# Minibinder design against a TipAS antibiotic-recognition domain

The target was a TipAS antibiotic-recognition domain-containing protein from Alphaproteobacteria, possibly represented here by a single domain.

Target sequence: MTHADWKQVVDRYYTPEEQARWADRMPTGFDQQGYADQWEALGTRIAAALPLDPASPQAGELYDAWQALLAPFTAVATPEMMKGATKLYDAMPEWQGERQPPFSPEVWSFIKAVKAARGSVRE

The binder was an 87-residue minibinder with three helices.

Starting sequence: SPEEARQEIILFFYLLRILYAMALSERGPEGARRARRILREIFPQLWFRYQRARSERIRERIEELMELVLREMERIERMLEEAEAAQ

This is the structural model for those sequences.
């Protein structure tokens, strides 16, 4: 769409008064930048704690913090929802082609190890 | 660039919140009303970022999200209209 096409969409859903408030200020609502900052901070906190025994109480506290930030997704994410988003996510390698995820591979590996330690009751 | 990487992370979390709203919308009329509110909140934030994006790559990513939000807002509006008509 062009800028003019998007303006027509905006006019359909929002009053001129609402739009005027956005001229110089991010619209109010959920703090997306703050949420992204929380993930970055947790990733840094985990990295600083490594190496750490995945079965330790401290590892459990870090995992609980991770789960708390994920809660909106894990509570409602379904296979169908993930499939519906797949077309956008299939384009993600072009966004992330030479770049790492928001958290390091070491942090991600640790979280998987903590999850595995919690689920290893089947031995 | 570092700035583009930071913007991609922020946009990833916008996508996650859009997916949350989509899931809510399938939980009946109350879920759909909550999803509509979330998406109506997200869209102007994306529009604000779209107008200020300096990277063509980032602008395209924002536009993809705006198209998704618009499609979902229209779908949810139809769902709510049908639910009202059935009362």
């Amino acid at each position: 769409m062009t800028h003019a096409d998007w303006k027509q969409v905006v006019d359909r859903y929002y009053t001129p008064e609402e739009q005027a408030r956005w001229a110089d200020r991010m619209p109010t609502g959920f703090d997306q930048q703050g949420y992204a900052d929380q993930w970055e901070a947790l990733g840094t906190r985990i990295a600083a704690a490594l190496p750490l025994d995945p079965a330790s109480p401290q590892a459990g506290e870090l995992y609980d913090a991770w789960q708390a930030l994920l809660a909106p997704f894990t509570a409602v994410a379904t296979p169908e929802m993930m499939k519906g988003a797949t077309k956008l996510y299939d384009a993600m390698p072009e966004w992330q082609g030479e770049r790492q995820p928001p958290f390091s591979p070491e942090v991600w590996s640790f979280i998987k190890a903590v999850k595995a330690a919690r689920g290893s009751v089947r031995e | 660039s570092p700035e583009e990487a930071r913007q991609e992370i922020i946009l990833f979390f916008y996508l996650l919140r859009i997916l949350y709203a989509m899931a809510l919308s399938e939980r009946g009329p109350e879920g759909a009303r909550r999803a509509r509110r979330i998406l109506r909140e997200i869209f102007p934030q994306l529009w604000f970022r779209y107008q200020r994006a300096r990277s063509e790559r980032i602008r395209e990513r924002i536009e993809e999200l705006m198209e998704l939000v618009l499609r979902e807002m229209e779908r949810i509006e139809r769902m709510l209209e049908e639910a009202e008509a059935a009362q």

The site combined helical surfaces rich in aromatics, including target W6, Y35, W39, F73 and Y89, with loops around target M26 and P102. All structures and binding outcomes were computed, not measured in the lab. Each variant was compared with the template, the best design up to that point. Residues belong to the binder unless marked as the target's.

## 1. F13Y, R40F, F43Y, R52W

The predicted binding call for F13Y, R40F, F43Y and R52W was a large loss. In helix 1, F13 had rested against target Y35, A36 and W39. In helix 2, F43 had touched target W6 and V9, while R40 and R52 made hydrogen bonds. The variant had no reliable pose, and no single substitution could be blamed.

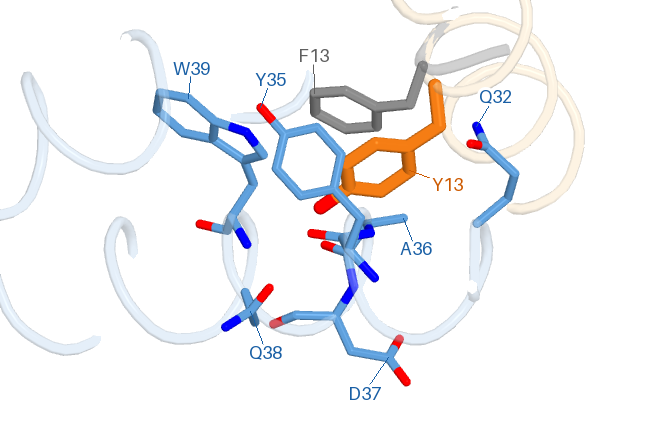
F13Y, laid onto the earlier pose near target Y35, A36 and W39, with the old side chain gray, the new one orange and target residues blue. Each close-up shows one of several predicted models, with close polar atoms joined by dashes; the text follows the consensus of the predictions, so the two can differ.

## 2. Q45N

With Q45N swapped in, the binder was predicted to be much weaker. Q45, in helix 2, had lain against target M26 and P27 and hydrogen-bonded to the latter's backbone. Asparagine is one carbon shorter and may not have reached this loop, but no dependable pose was available to confirm that.

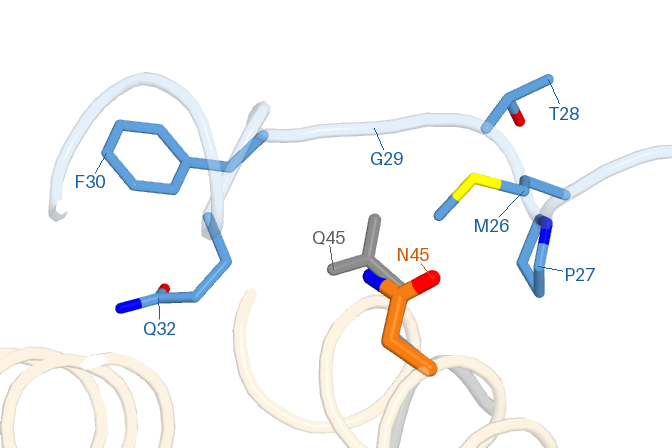
Q45N beside target M26 and P27.

## 3. F13G

The F13G variant was predicted to bind better and became the template. Glycine gave up the ring's packing and only grazed target Q32 and Y35. However, R6 gained hydrogen bonds to target Q33, and the backbone of I10 gained one to target Q32. Removing bulk may have let helix 1 settle more favorably.

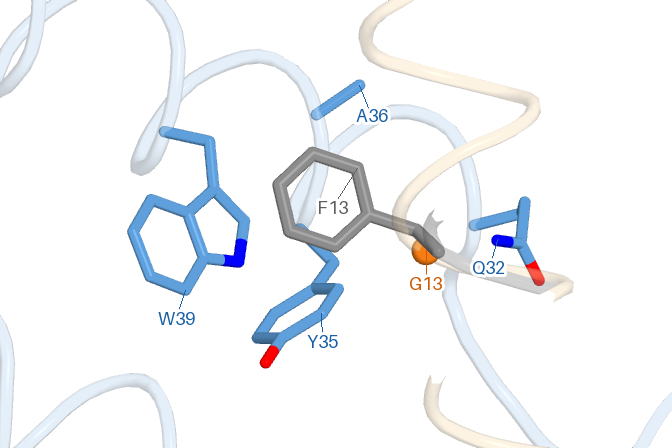
F13G near target Q32, Y35, A36 and W39.

## 4. A23G, Q45E

For A23G with Q45E, the prediction was an improvement, and both were carried forward. G23, in helix 1, lost most of alanine's contact with target A77 and M81. E45 kept glutamine's length and lay against target M26 and P27, without the hydrogen bond. F48 and R49 gained packing on the same loop, though neither substitution could be credited alone.

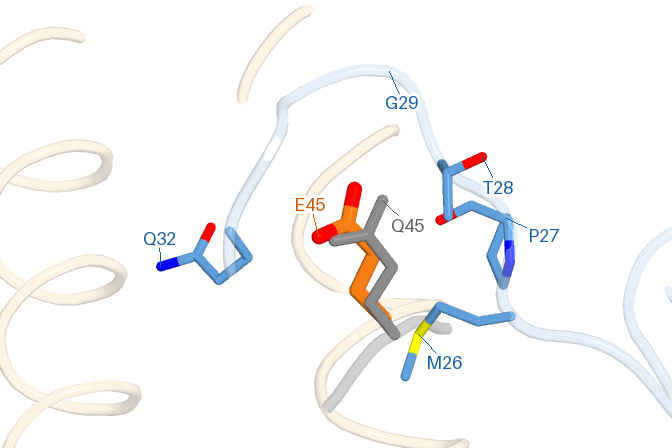
Q45E beside target M26 and P27.

## 5. R6E, P44R, F48E

Together, R6E, P44R and F48E were predicted to weaken binding greatly. Reversing the charge at position 6 in helix 1 removed salt bridges to target D37 and E40. In helix 2, R44 lost proline's contact with target Y14, and E48 lost the ring's packing against target D24, R25 and M26. Any of these could have contributed.

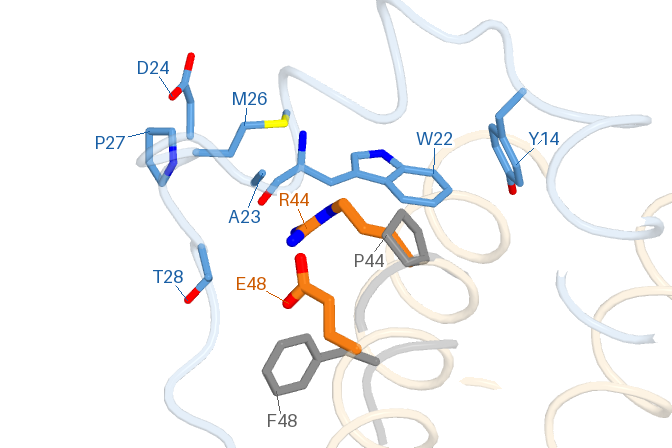
P44R and F48E near target Y14, W22 and M26.

## 6. F12L, F48R, R57Y, E74W

The modeled complex suggested that F12L, F48R, R57Y and E74W loosened binding. In helix 1, the smaller L12 kept target W39, Y89 and F103 but lost target P102 and W108. R48 left the loop its ring had covered. In helix 3, Y57 touched target R99 and Q100, while W74 made little contact. The two lost rings were plausible causes.

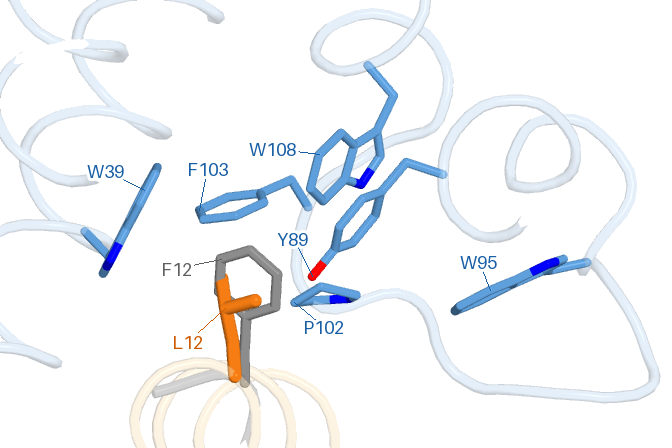
F12L among target W39, Y89, P102, F103 and W108.

## 7. E64Q, L70K

The computed call for E64Q and L70K, both in helix 3, was essentially no change, so the template stayed. Q64 removed a like-charge pairing with target E94. K70 kept contact with target V9, lost target Y13 and brought a positive charge near target R12. The effects may have canceled, or both may have been small.

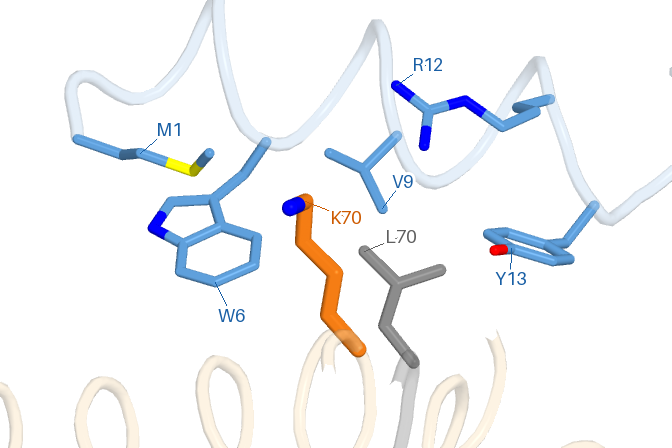
L70K near target V9, R12 and Y13.

## 8. F12V, R17L, E45V, E67Y

Swapping in F12V, R17L, E45V and E67Y gave a far weaker predicted binder, with no trustworthy pose. Valine could hardly fill the aromatic pocket around F12, and leucine could not reproduce the side-chain hydrogen bonding available to R17 beside target Q32. E45 had touched target M26 and P27, and E67 target W6. Their separate effects were unresolved.

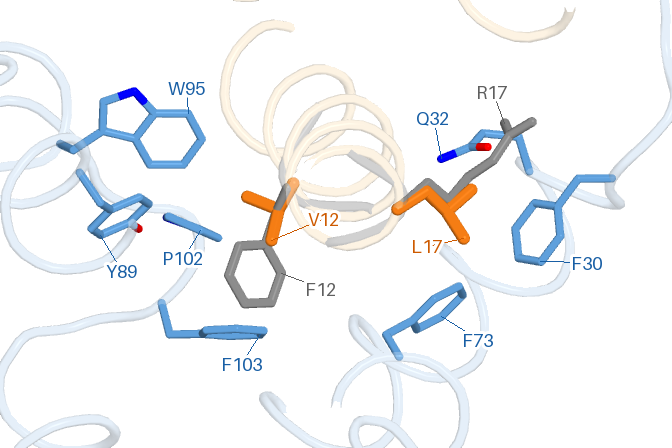
F12V and R17L, laid onto the earlier pose near target F30, Q32, Y89 and F103.

## 9. F48Y, E63A, M66F

The variant with F48Y, E63A and M66F was expected to bind worse. Y48 still covered target R25 and M26, and F66 still touched target W6. A63, in helix 3, lost the hydrogen bonds to target W6 and the backbone of target M1. That was the clearest chemical cost, although it was not tested alone.

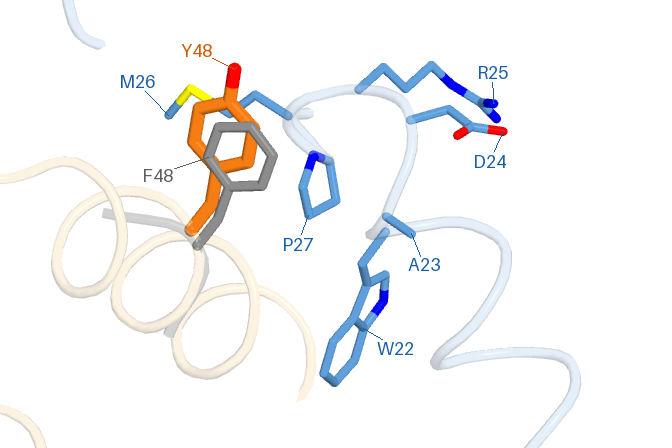
F48Y beside target D24, R25 and M26.

## 10. E8D, Y20T, E63D

E8D, Y20T and E63D amounted to a predicted improvement, and all three entered the template. In helix 1, D8 stayed against target P102. The smaller T20 traded target V76 for target P72 and added a hydrogen bond to the backbone of target F73. D63 preserved both of glutamate's hydrogen bonds. The new bond at position 20 offered one possible explanation.

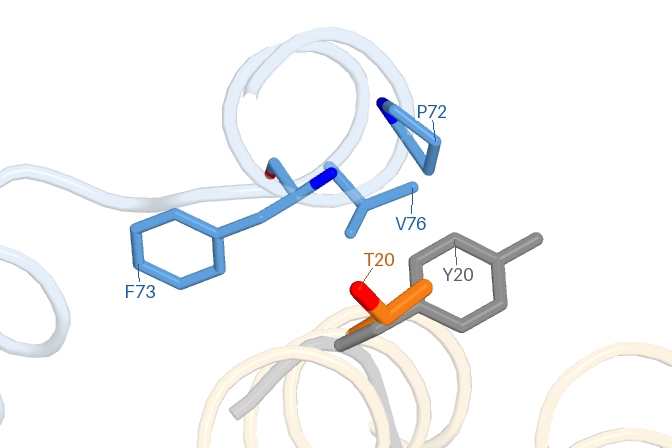
Y20T near target P72, F73 and V76.

## 11. D8N, L16E, L19R

In the computational screen, D8N, L16E and L19R weakened binding sharply. L16, in helix 1, had nestled against target Y35, W39 and L70, and glutamate abandoned all three. E16 and R19 both hydrogen-bonded to target Y89, while N8 drew away from target P102. The new bonds probably could not repay placing charges on a hydrophobic surface.

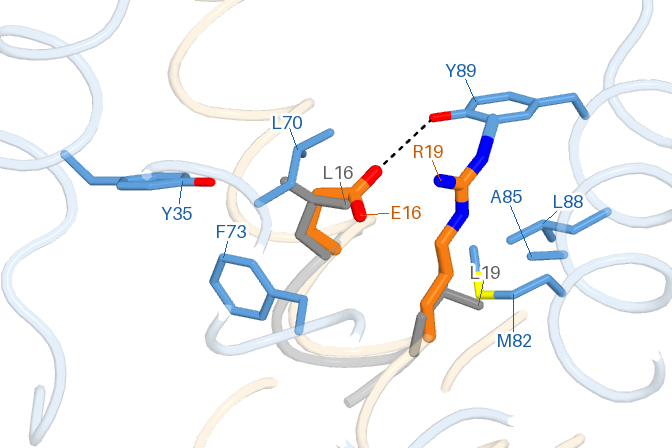
L19R and L16E near target Y35, L70, F73 and Y89.

## 12. D8N, L16H, R17Y, M66I

Modeling suggested that D8N, L16H, R17Y and M66I loosened binding substantially. Histidine put a polar ring at the hydrophobic position 16, and tyrosine replaced the arginine that had contacted target F30 and Q32. D8 had touched target P102, and M66 target W6. Without a credible pose, the cause remained uncertain.

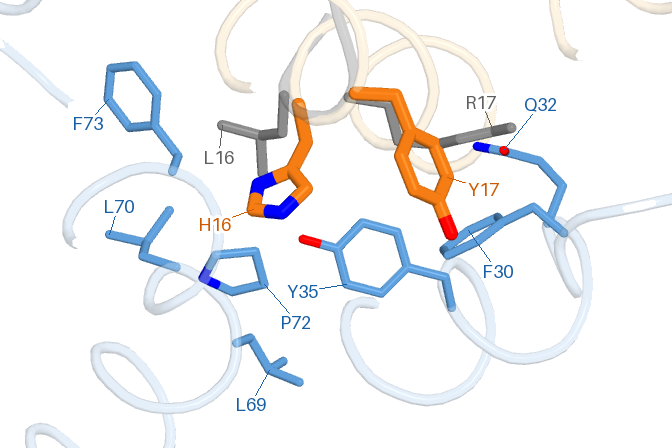
L16H and R17Y, laid onto the earlier pose near target F30, Q32, Y35 and L70.

## 13. L19N

The predicted call for L19N was a loss. Leucine had packed against target F73, whereas asparagine only brushed target M81, G84 and A85. Nearby, L16 lost target W39 and F12 lost target W108. In this template, the polar side chain seemed to unsettle the packing of helix 1.

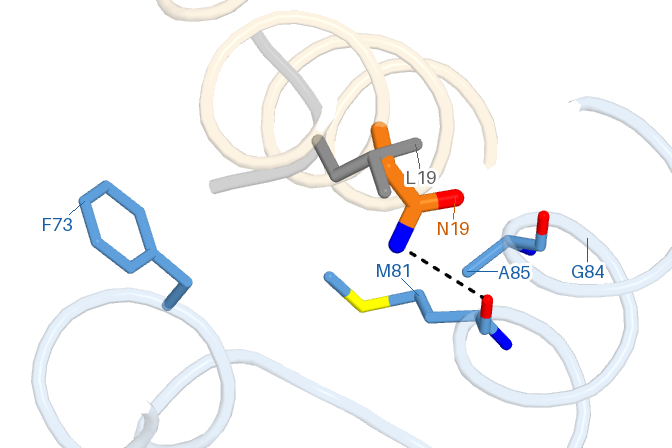
L19N near target F73, M81, G84 and A85.

## 14. F48W

With F48W swapped in, predicted binding about matched the template, which was retained. Tryptophan covered the same target residues, R25, M26 and P27, and added a hydrogen bond to the backbone of target R25. Y50 lost its bond to target M1, perhaps offsetting that gain.

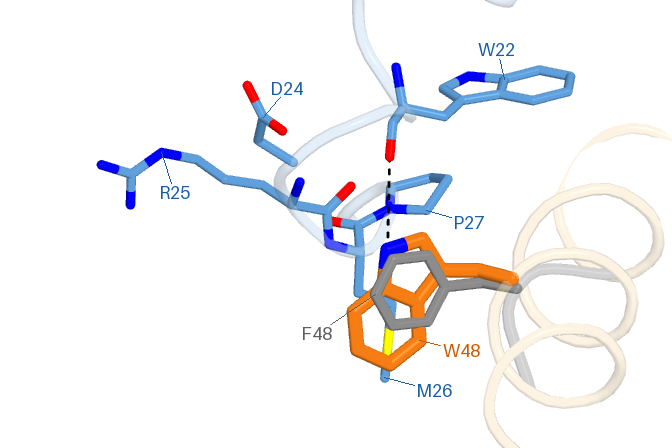
F48W against target R25, M26 and P27.

## 15. F43K

The F43K variant was expected to bind far worse and could not be placed with confidence. F43 had joined helix 2 to target W6, V9 and Y14. Lysine offered a flexible, charged chain in place of a flat hydrophobic ring, probably a poor match for that patch.

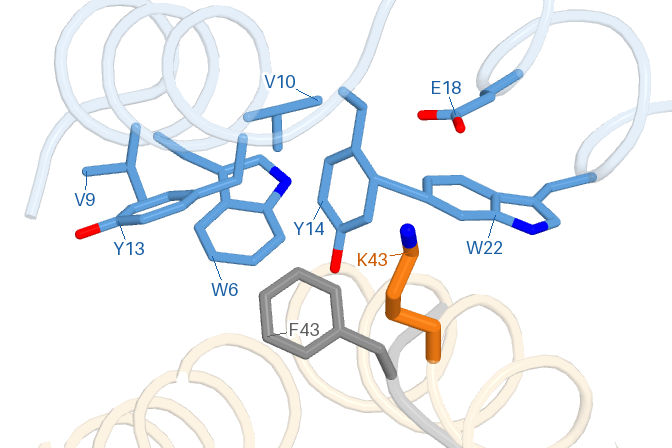
F43K near target W6, V9 and Y14.

## 16. M22Y

M22Y was a major predicted setback. Methionine, in helix 1, had scarcely reached target M81, while tyrosine pressed against target G84 and L88. Meanwhile F12, L16 and L19 lost target W108, W39 and F73, respectively. The added bulk may have shifted the helix off better contacts.

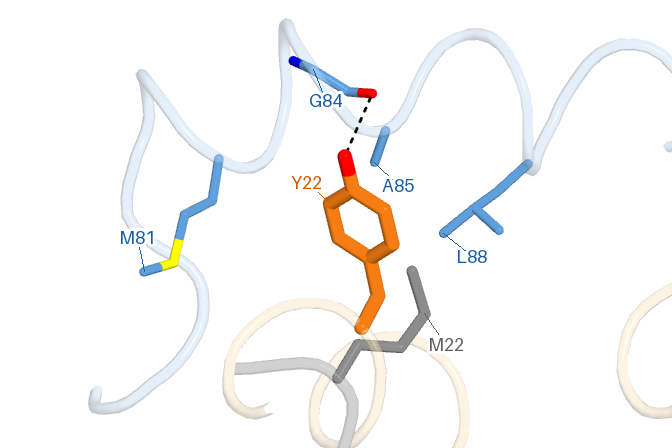
M22Y near target M81, G84 and L88.

## 17. M22S, P44A, E64Q, L68D

Combined, M22S, P44A, E64Q and L68D were predicted to weaken binding severely. A44 kept proline's partners, target Y14, W22 and P27, and added a backbone hydrogen bond. S22, Q64 and D68 made no lasting target contact, and T20 lost its bond to target F73. These modest contact changes did not explain so large a drop.

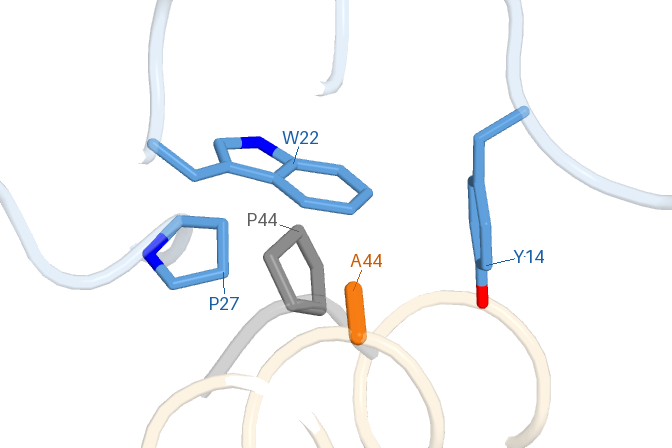
P44A near target Y14, W22 and P27.

## 18. E45W

The modeled complex indicated that E45W loosened binding. Glutamate had lain against target P27; tryptophan touched target M26 and hydrogen-bonded to the backbone of target P27. However, I10 and R17 lost their bonds to target Q32, and T20 its bond to target F73. Accommodating the large ring may have displaced helix 1.

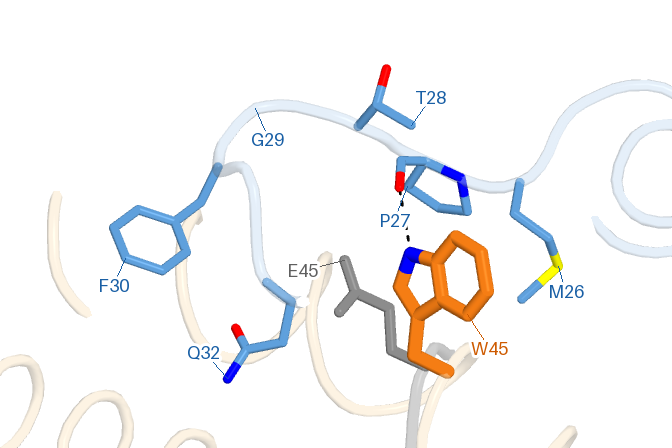
E45W beside target M26, P27 and Q32.

## 19. L15E, L16I, L19N, F48W

The predicted call for L15E, L16I, L19N and F48W was a gain, and all four were kept. In helix 1, L15 had only skimmed target L88 and Y89, whereas E15 formed a salt bridge with target R99. D8 moved onto target R99 and Q100. I16 retained target Y35 and L70, N19 stayed against target F73, and W48 bonded to the backbone of target R25.

Alone, L19N had been unfavorable and F48W neutral. The gain therefore plausibly came from L15E, L16I or the way the four worked together.

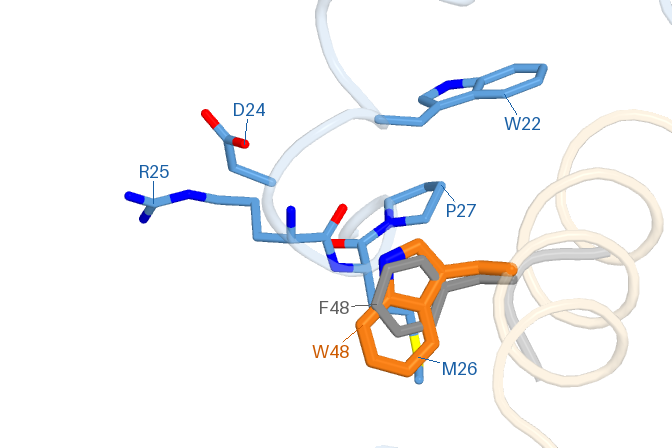
F48W against target R25, M26 and P27.

## The overall best design

Variant 19 was the best, with a confidently modeled interface and far better predicted binding than the start. It carried E8D, F13G, L15E, L16I, L19N, Y20T, A23G, Q45E, F48W and E63D.

Final sequence: SPEEARQDIILFGYEIRINTAMGLSERGPEGARRARRILREIFPELWWRYQRARSERIRERIDELMELVLREMERIERMLEEAEAAQ

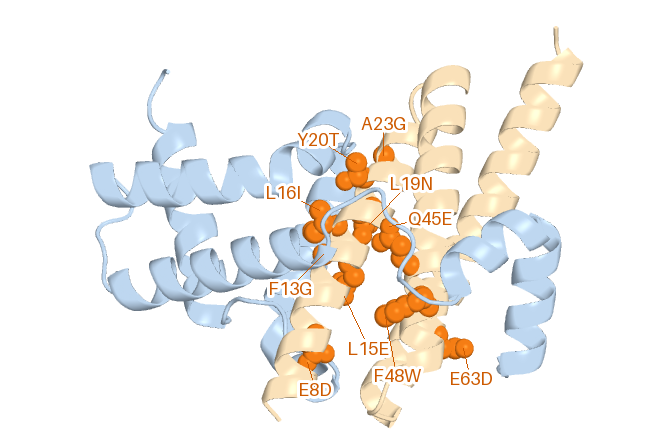
The final complex, with the target pale blue, the binder pale orange and side chains that differ from the start as orange spheres.

## What this target wants

On helix 1, the predictions favored phenylalanine at 12 against target W39, Y89 and F103, glycine at 13, and an aliphatic side chain at 16 against target Y35 and L70. Polar contacts surrounded this core: R6 with target D37 and E40, E15 with target R99, R17 with target Q32, and T20 with the backbone of target F73.

On helices 2 and 3, they favored F43 and W47 around target W6, glutamate or glutamine at 45, and phenylalanine or tryptophan at 48 over the target's M26 loop. An acidic residue at 63 supplied hydrogen bonds to target M1 and W6. Many of these preferences came from grouped substitutions or untested contacts and remained tentative.

Single substitutions argued against lysine at 43, tyrosine at 22, and asparagine or tryptophan at 45. Asparagine at 19 depended on its context. Grouped variants also cautioned against shrinking position 12, making 16 polar, charging 48 or reversing the charge at 6. Larger side chains that made new local contacts did not improve predicted binding when helix 1 lost its existing ones.